Nanobody variants against a bacterial endonuclease

Target, a bacterial endonuclease: MYTVYALYNTKHQKIYVGQTQDLSARLQMHRDKVFKGYTSKFDGDWIVIYSEPAKTRSEALKREKALKSYRGREFIKQQIPL

Starting nanobody, numbered sequentially along the chain: QVQLVESGGGLVQAGGSLRLSCAASGFTLRDNNVRWYRQAPGKEREWVAAIISGVDITYYADSVKGRFTISRDNAKNTVYLQMNSLKPEDTAVYYCNVVGGPDLSARPDYWGQGTQVTVSA

This is the structural model for those sequences.
Amino acid sequence: MYTVYALYNTKHQKIYVGQTQDLSARLQMHRDKVFKGYTSKFDGDWIVIYSEPAKTRSEALKREKALKSYRGREFIKQQIPL
Amino acid sequence: QVQLVESGGGLVQAGGSLRLSCAASGFTLRDNNVRWYRQAPGKEREWVAAIISGVDITYYADSVKGRFTISRDNAKNTVYLQMNSLKPEDTAVYYCNVVGGPDLSARPDYWGQGTQVTVSA
């Protein structure tokens, strides 16, 4: 079971999309800045604003790519709690 | 046909409790983020609470933290807002809202018609 998820940085108003088999562990890695990627570039809290399941890694990668597209990012923006 | 229906509003004295319901038909709430908003007379609509699909993480506006709880019953296709320690300032029409499903095709924003909550001193 994979989870495709979106994070929102409330301080910088930035969106990150990723996928994982263990969301709790992956969120801790983001908080600890273990990754040298996008989310480590911005301080402040990254909160979960969207998730969906995917049965296979191939499905998860497809959905991640779709959510990173222009239309996908517009959909994710609409999910931000205001 | 897709529909959201809020219920459970009413008149209550300050310090009291109410539980609002948001029942969906024509689609499954399980797979969607659900949000509660409220609008008092003469004010802009404000966000109150949200529950995130798939992970059941919840968020609350500062004005309601510790007093309100959002929850979901997937068997009944219903989301609840438990409102405790109610104050006159909580008086408003309460709306539930869903913005599309996981499909990235354009989907309309869904709102219920609202349920009135009135809190007397």

All structures and effects on binding described here were computed, and none was measured.

1. The first variant introduced Gly100Asn/Ala106Glu/Arg107Ile into the nanobody's CDR3. Gly100 had only grazed target Phe75, and the other two residues had no lasting contact. The edits were expected to enhance affinity, and this variant became the incumbent. Ile107 now lay against Phe75, Asn100 still grazed it, and Glu106 brushed target Arg71, which gained a hydrogen bond from the backbone of binder Ser105. A hydrophobic side chain covering an aromatic ring seemed the likeliest benefit, though the edits were not tested separately.

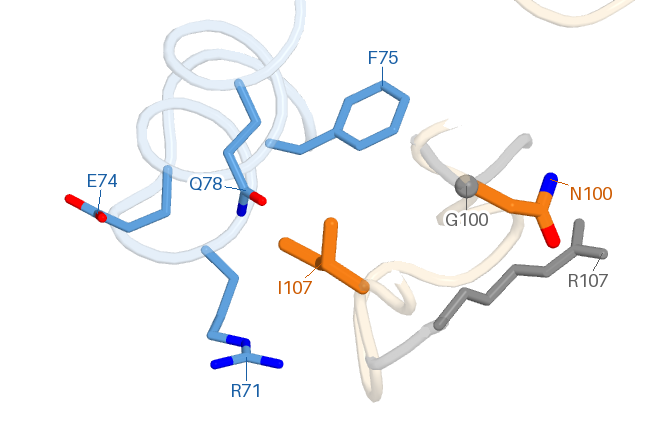
Arg107Ile and Gly100Asn near target Arg71, Glu74, Phe75 and Gln78, with old side chains gray, new ones orange and target residues blue. The close-ups each come from a single predicted structure, whose polar contacts are dashed; the text follows the consensus of the predictions, so the two can differ.

2. Tyr59Phe/Leu104Gln/Ile107Asn changed residues on two target surfaces. In CDR2, Tyr59 had rested on target Ile47, Val48 and Pro81 and hydrogen-bonded to the Val48 backbone. Leu104 had nestled among the target's helical residues Ala66, Leu67, Arg71, Gly72 and Phe75, with Ile107 also on Phe75. A large reduction in affinity was expected. No reliable complex emerged, so the new contacts were unknown. Removing the tyrosine hydroxyl and bringing amides to a largely nonpolar patch could both have contributed.

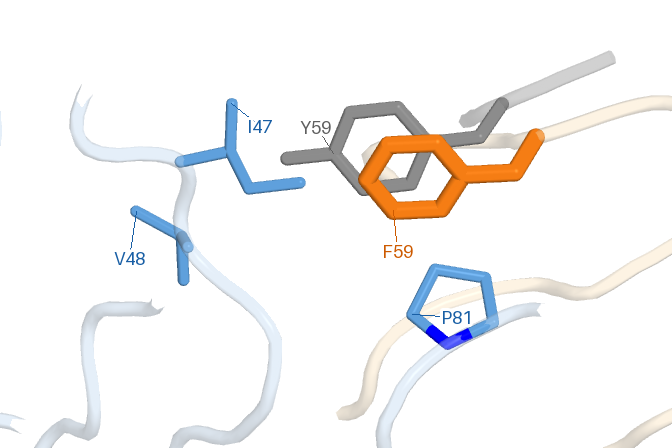
Tyr59Phe beside target Ile47, Val48 and Pro81.

3. Asn100Leu/Gly101Val/Ile107Asn altered the surroundings of target Phe75, which Asn100 and Gly101 had skimmed and Ile107 had covered. This variant was expected to reduce affinity. Val101 reached the ring, but Leu100 only skimmed it and Asn107 let go. Binder Leu104 also lost target Ala66 and Gly72, and binder Ser105 lost its bond to Arg71, suggesting that the loop sat less snugly on the helices.

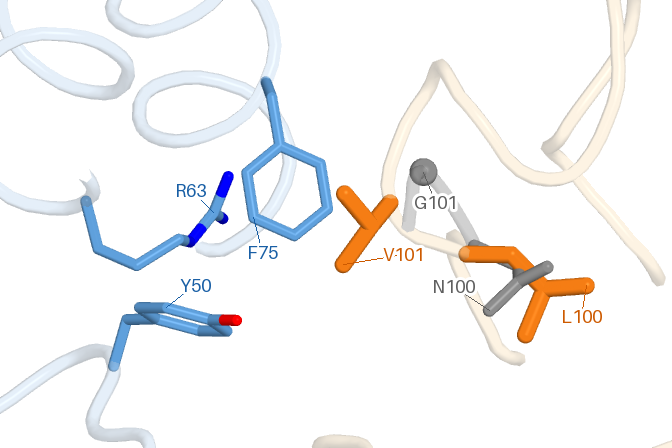
Gly101Val and Asn100Leu with target Tyr50, Arg63 and Phe75.

4. Next came Tyr59Trp/Val99Thr/Leu104Ala. Tyr59 had held the target strand at Val48, Leu104 had occupied the helical patch, and Val99 in CDR3 had touched target Gln78 while its backbone bonded to Gln79. Predicted affinity fell sharply, and the nanobody could not be placed with confidence. Tryptophan may have fitted the tyrosine site poorly, while alanine offered much less nonpolar surface than leucine.

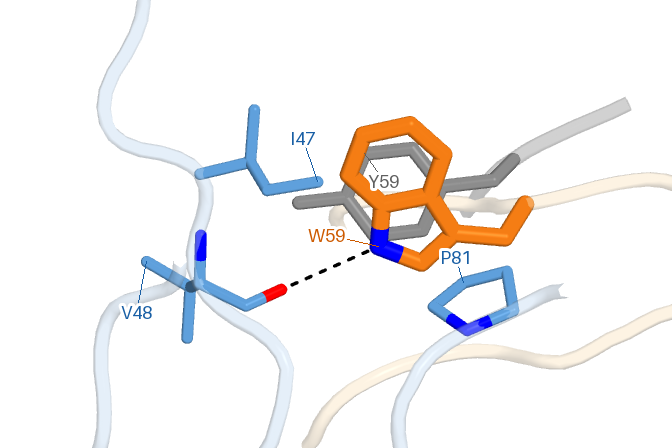
Tyr59Trp with target Ile47, Val48 and Pro81.

5. In Ile52Pro/Val55Leu/Ile107Ser, the first two edits fell in CDR2, where Ile52 had leaned on target Ile49 and Tyr50 and Val55 had brushed Leu23 and Ser51. Ile107 had covered target Phe75. The set was expected to reduce affinity greatly and gave no dependable binding geometry. Proline, which restricts the backbone, may have distorted CDR2 beside the target strand.

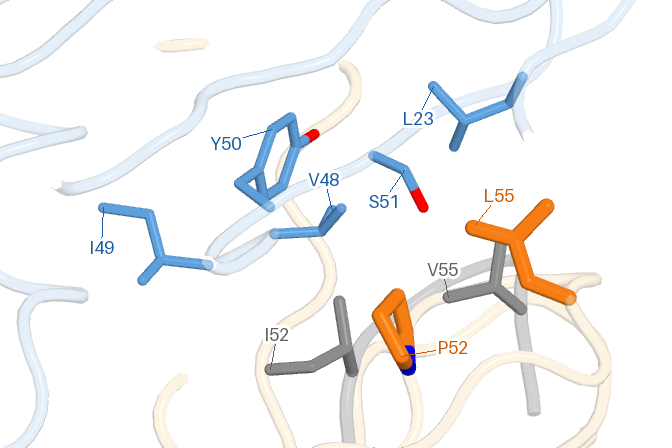
Ile52Pro and Val55Leu near target Leu23, Ile49, Tyr50 and Ser51.

6. Asn33Pro/Ser53Arg/Ile107Gly replaced two hydrogen-bonding residues along with the isoleucine on target Phe75. Asn33 in CDR1 had bonded to target Gln79 and the Ile49 backbone, and Ser53 in CDR2 to target Ser51. Affinity was expected to be much reduced. The modelled arrangement was too uncertain to read, but proline lacked asparagine's bonding groups, and arginine was probably too long to stand in for serine.

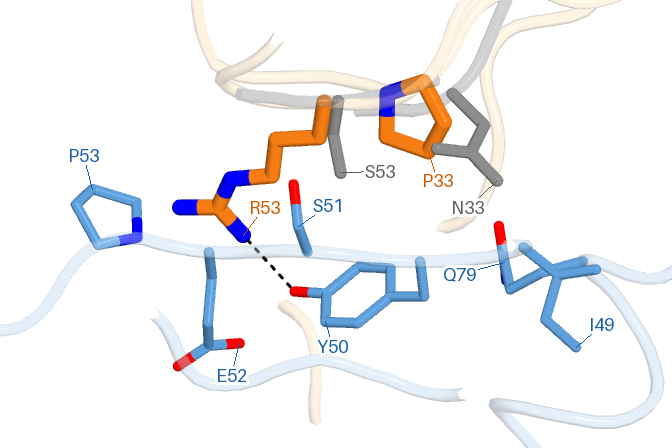
Ser53Arg and Asn33Pro with target Ile49, Tyr50, Ser51 and Gln79.

7. Gly101Ile/Glu106Gln/Ile107Ala returned to CDR3, where Gly101 had lightly touched target Phe75, Ile107 had pressed against it, and Glu106 had grazed Arg71. The prediction was for strongly reduced affinity. Ile101 met Phe75, Ala107 fell out of contact, and Gln106 still grazed Arg71. As in variant 3, reaching the ring from position 101 apparently did not make up for leaving it at 107.

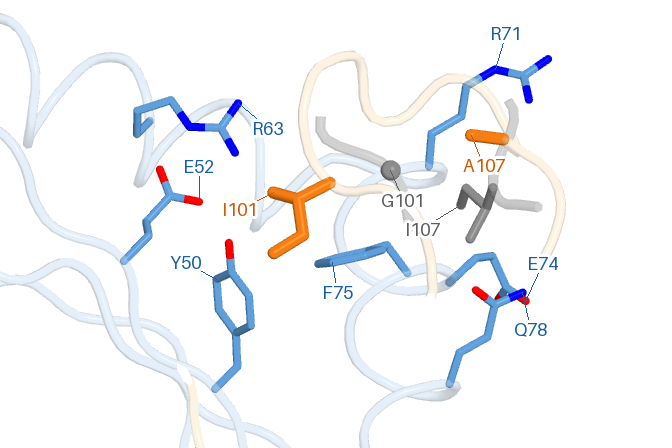
Gly101Ile and Ile107Ala among target Tyr50, Arg63, Arg71 and Phe75.

8. Asp31Glu/Ala50Leu/Val99Ala made one edit in each CDR. Asp31 and Ala50 had just reached target Tyr50 and Pro81, respectively, and Val99 had engaged Gln78 and Gln79. These edits were expected to reduce affinity substantially. Glu31 settled on target Pro53, but Leu50 found no stable partner and Ala99 made only glancing contacts. Binder Asn33 lost its bond to Gln79, and binder Arg35 moved to Gln79 from the target backbone at Gln78 and Ile80. Disturbing this polar network probably outweighed the gains.

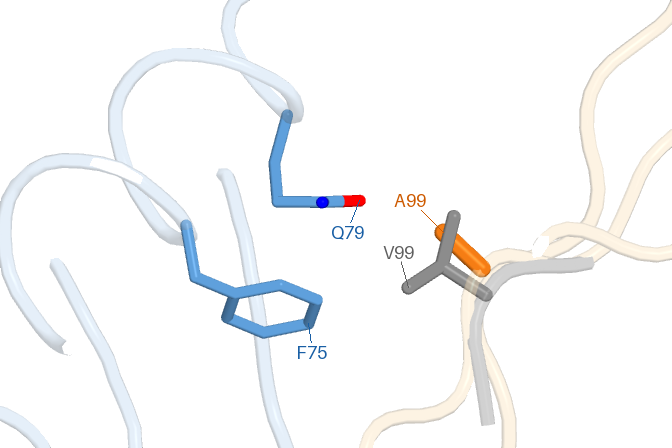
Val99Ala near target Phe75 and Gln79, with the old binder superposed on the new pose.

9. With Arg35Tyr/Tyr59Leu/Ile107Thr, the residues replaced were the CDR1 arginine that had bonded to the target backbone at Gln78 and Ile80, the tyrosine on target Val48, and the isoleucine on Phe75. Expected affinity dropped steeply, and no convincing complex was found. Arginine's hydrogen-bond donors suit backbone carbonyls, so their removal was one plausible cost.

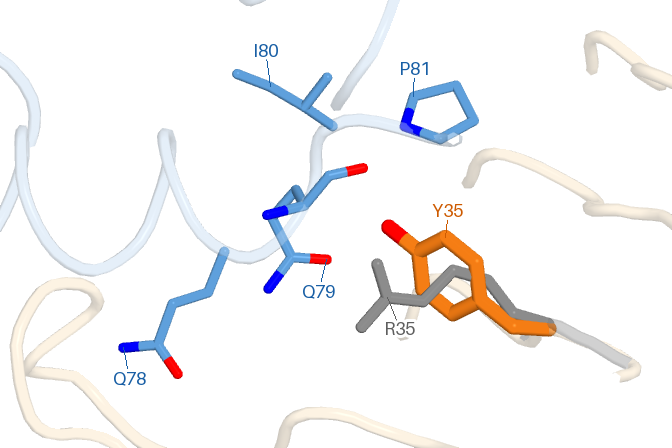
Arg35Tyr near target Gln78, Gln79, Ile80 and Pro81, with the variant superposed on the earlier design's pose.

10. The next variant carried Ser53Thr/Leu104Ala/Ile107Val. Ser53 had bonded to target Ser51 through both side chain and backbone, while Leu104 and Ile107 had shared the helical patch around Phe75. It was expected to reduce affinity markedly. Thr53 touched target Tyr50 but kept only its backbone bond to Ser51, Ala104 scarcely reached Arg71, and Val107 made no lasting contact. The shortened CDR3 side chains seemed unable to span the gap to the helices.

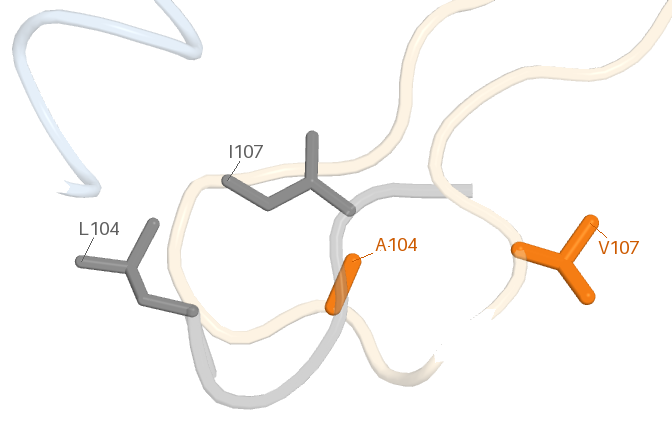
Leu104Ala and Ile107Val, with the old binder superposed on the new pose.

11. Arg35Asn/Tyr59Trp/Ser105Gly exchanged residues that had all made hydrogen bonds: Arg35 to target Gln78 and Ile80, Tyr59 to Val48, and Ser105, through its backbone, to Arg71. A severe reduction in affinity was predicted, with no trustworthy placement of the binder. Asparagine probably lacked arginine's reach, and tryptophan had no equivalent of the tyrosine hydroxyl in the same position.

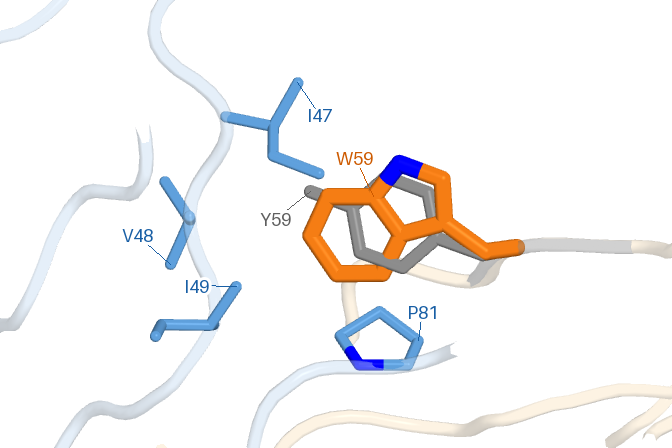
Tyr59Trp near target Ile47, Val48, Ile49 and Pro81, with the variant superposed on the earlier design's pose.

12. Of the residues changed in Leu29Phe/Asp56Gly/Pro102Asp, only Pro102 in CDR3 had touched the target, lightly at Arg63. Affinity was expected to stay about the same, and the incumbent was kept. Phe29 and Gly56 remained out of contact, and Asp102 only grazed Arg63, forming no salt bridge despite its opposite charge. Elsewhere, binder Val55 gained packing against target Leu23 and binder Arg35 lost its bond to Ile80, changes that may have been minor or offsetting.

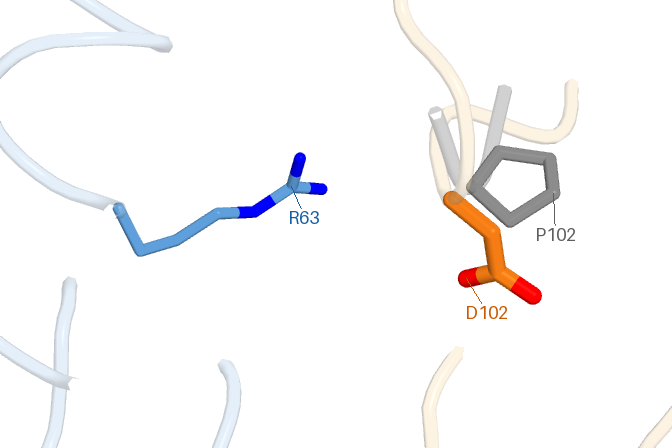
Pro102Asp beside target Arg63.

13. Gly54Leu/Pro102Leu/Asp109Gln followed. Gly54 in CDR2 had skimmed target Ser51, Pro102 had skimmed Arg63, and Asp109 in CDR3 had no regular partner. Expected to enhance affinity, this variant became the incumbent. Leu54 stretched across target Ser51, Glu52 and Pro53, while Leu102 and Gln109 only brushed Arg63 and Gln78. The added cover over the end of the target strand seemed the best explanation, and the gain came despite lost bonds from binder Arg35 to Ile80 and binder Val99 to Gln79.

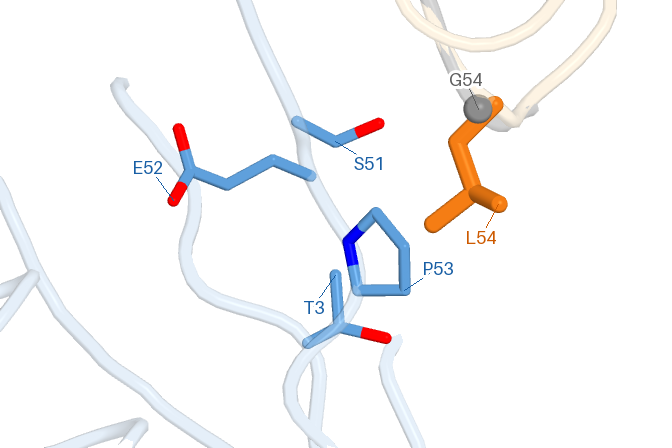
Gly54Leu with target Thr3, Ser51, Glu52 and Pro53.

14. Asp56Gly/Asp103Ser/Glu106Pro removed three acidic side chains from CDR2 and CDR3, of which only Glu106 had grazed the target, at Arg71. The edits were expected to enhance affinity and were carried forward in a new incumbent. None of the new residues made a lasting contact. Binder Val55, however, gained packing and a backbone hydrogen bond with target Ser51, while binder Ser105 lost its bond to Arg71. The contacts did not clearly explain the result, which may have reflected loop shape or reduced negative charge.

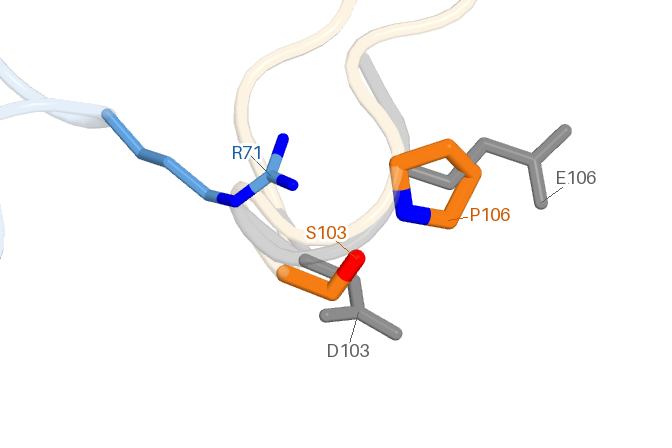
Glu106Pro and Asp103Ser near target Arg71.

15. Before Asn33Leu/Tyr59Leu/Leu104Tyr, Asn33 had bridged target Ile49 and Gln79, Tyr59 had bonded to Val48, and Leu104 had fitted among Ala66, Leu67, Gly72 and Phe75. The combination was expected to reduce affinity drastically, and its binding mode was unresolved. Neither leucine side chain could form hydrogen bonds, and tyrosine may have been the wrong shape for the helical patch.

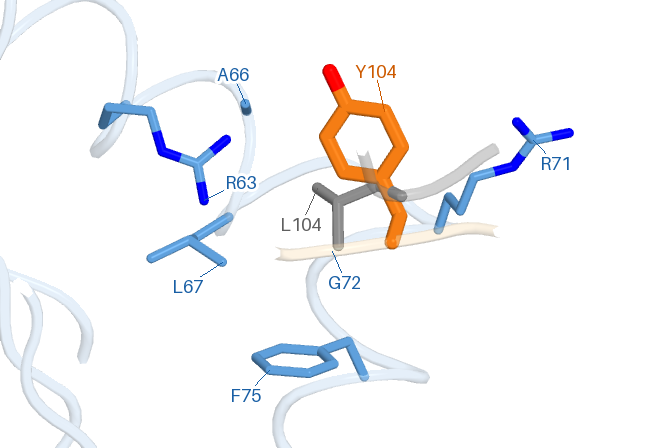
Leu104Tyr among target Ala66, Leu67, Gly72 and Phe75.

16. Asn33Val/Ser53Arg/Gly101His changed the bridge between target Ile49 and Gln79, the serine paired with target Ser51, and a glycine whose backbone by now bonded to target Arg63. Computed affinity was greatly reduced. Val33 touched Gln79 without hydrogen bonds, Arg53 bonded to Tyr50 and Ser51 but lost the bond from its own backbone, and His101 met Phe75. Binder Ile52 and Leu54 both lost some packing, suggesting that CDR2 had loosened from the strand.

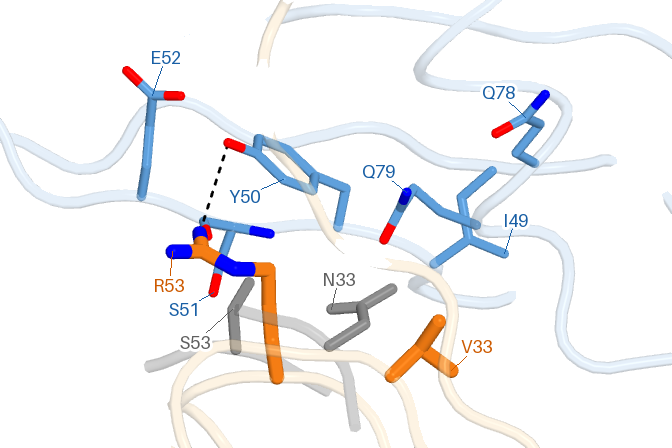
Ser53Arg and Asn33Val with target Ile49, Tyr50, Ser51 and Gln79.

17. Leu54Met/Gly101Arg/Leu102Lys replaced the leucine lying across target Ser51 to Pro53 and two residues whose backbones had bonded to target Arg63. It was expected to reduce affinity by a wide margin. Met54 kept the same partners, and Arg101 kept its backbone bond while adding packing on target Tyr50 and Phe75 and a salt bridge to Glu52. Lys102 disengaged, and binder Val55 lost its bond to Ser51. These contacts did not readily account for so large a decline, though position 101 may have needed glycine's flexibility.

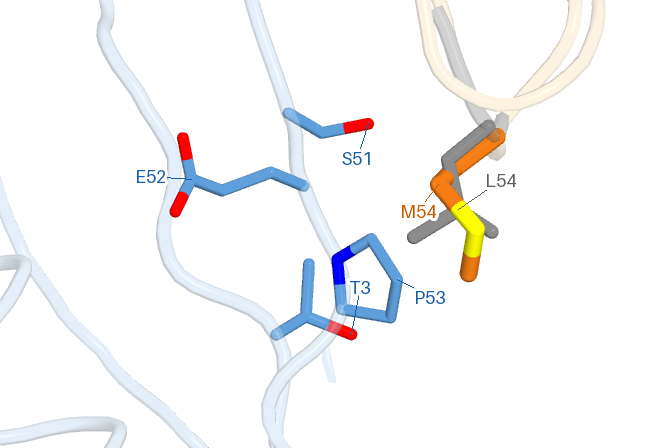
Leu54Met with target Thr3, Ser51, Glu52 and Pro53.

18. In Arg35Thr/Ile57Trp/Leu104Val, the outgoing Arg35 had bonded to the target's Gln78 backbone, Ile57 in CDR2 had rested on target Val48, and Leu104 had filled the helical patch. Affinity was expected to fall far below the incumbent's. The nanobody shifted, with Trp57 against target Leu27 and Val48, Thr35 and Val104 out of contact, and the CDR3 bonds to Arg63 gone. Shortening two anchoring side chains, perhaps with a push from the bulky tryptophan, probably unseated it.

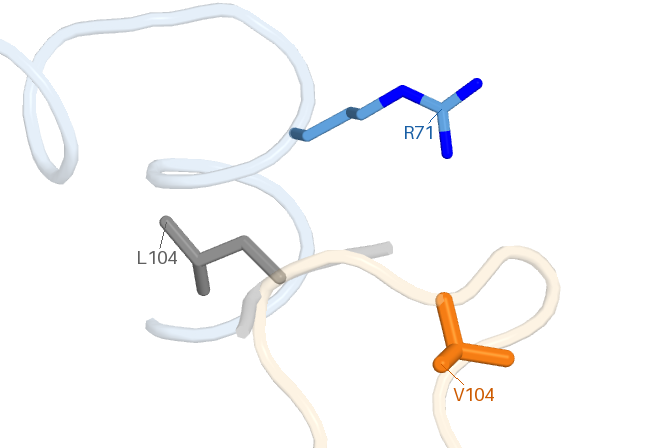
Leu104Val near target Arg71, with the old binder superposed on the new pose.

19. Tyr59Val/Leu102Asp/Ser105Pro altered the tyrosine on target Ile47, Val48 and Pro81, the leucine whose backbone had bonded to Arg63, and a serine that had grazed Arg71. The edits were expected to reduce affinity heavily, and no credible complex formed. Since aspartate at 102 had been tolerated in variant 12, the missing tyrosine or the new proline seemed the likelier cause.

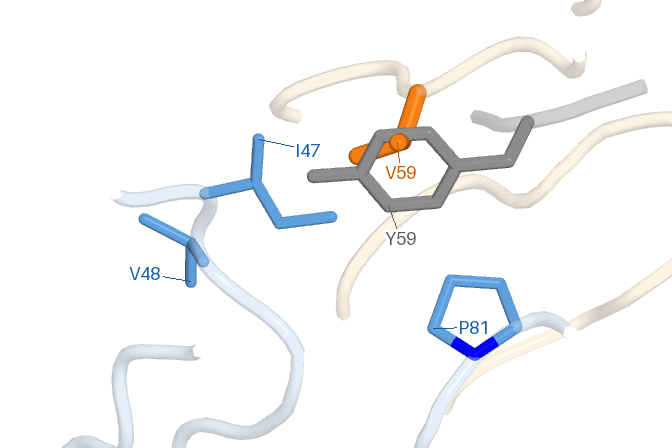
Tyr59Val beside target Ile47, Val48 and Pro81.

The best design was variant 14, which combined Gly54Leu/Asp56Gly/Gly100Asn/Pro102Leu/Asp103Ser/Ala106Pro/Arg107Ile/Asp109Gln relative to the start. These edits were expected to enhance affinity greatly, and the interface was modelled with confidence.

Final sequence: QVQLVESGGGLVQAGGSLRLSCAASGFTLRDNNVRWYRQAPGKEREWVAAIISLVGITYYADSVKGRFTISRDNAKNTVYLQMNSLKPEDTAVYYCNVVNGLSLSPIPQYWGQGTQVTVSA

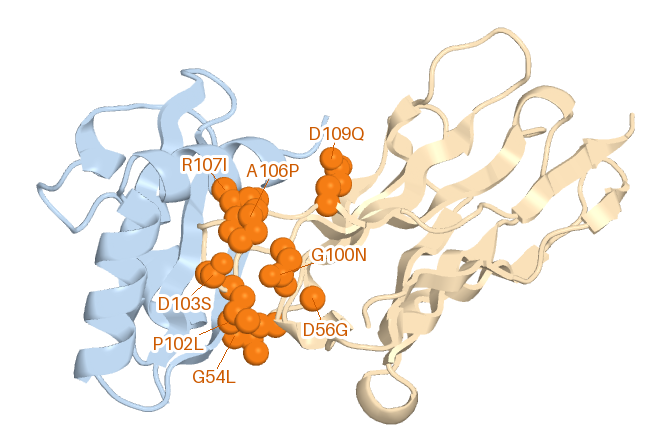
The final complex, with the target pale blue, the binder pale orange and side chains that differ from the start as orange spheres.

Because edits always came in groups, the preferences at single positions remained inferences. The predictions favored a binder that held both the target strand around Ile47 to Glu52 and the helical patch around Phe75. Along the strand, they favored tyrosine at binder position 59 for its ring and hydroxyl, isoleucines at 52 and 57, a small hydrogen-bonding serine at 53, and leucine at 54. On the helices, they favored aliphatic side chains of sufficient reach, leucine at 104 and isoleucine at 107. Binder Asn33 and Arg35 supplied hydrogen bonds to target Ile49, Gln79 and Gln78, with binder Val99 packed nearby and framework Trp47 against target Pro81 and Leu82.

The predictions argued against replacing binder Tyr59, since no variant without it gave a reliable complex. They also disfavored changing Asn33 or Arg35, making 104 or 107 shorter or polar, and putting a bulky side chain on Gly101, even when it added contacts. The room for change lay mostly at the rim, at binder positions 56, 102, 103, 106 and 109, where shedding acidic side chains accompanied higher predicted affinity.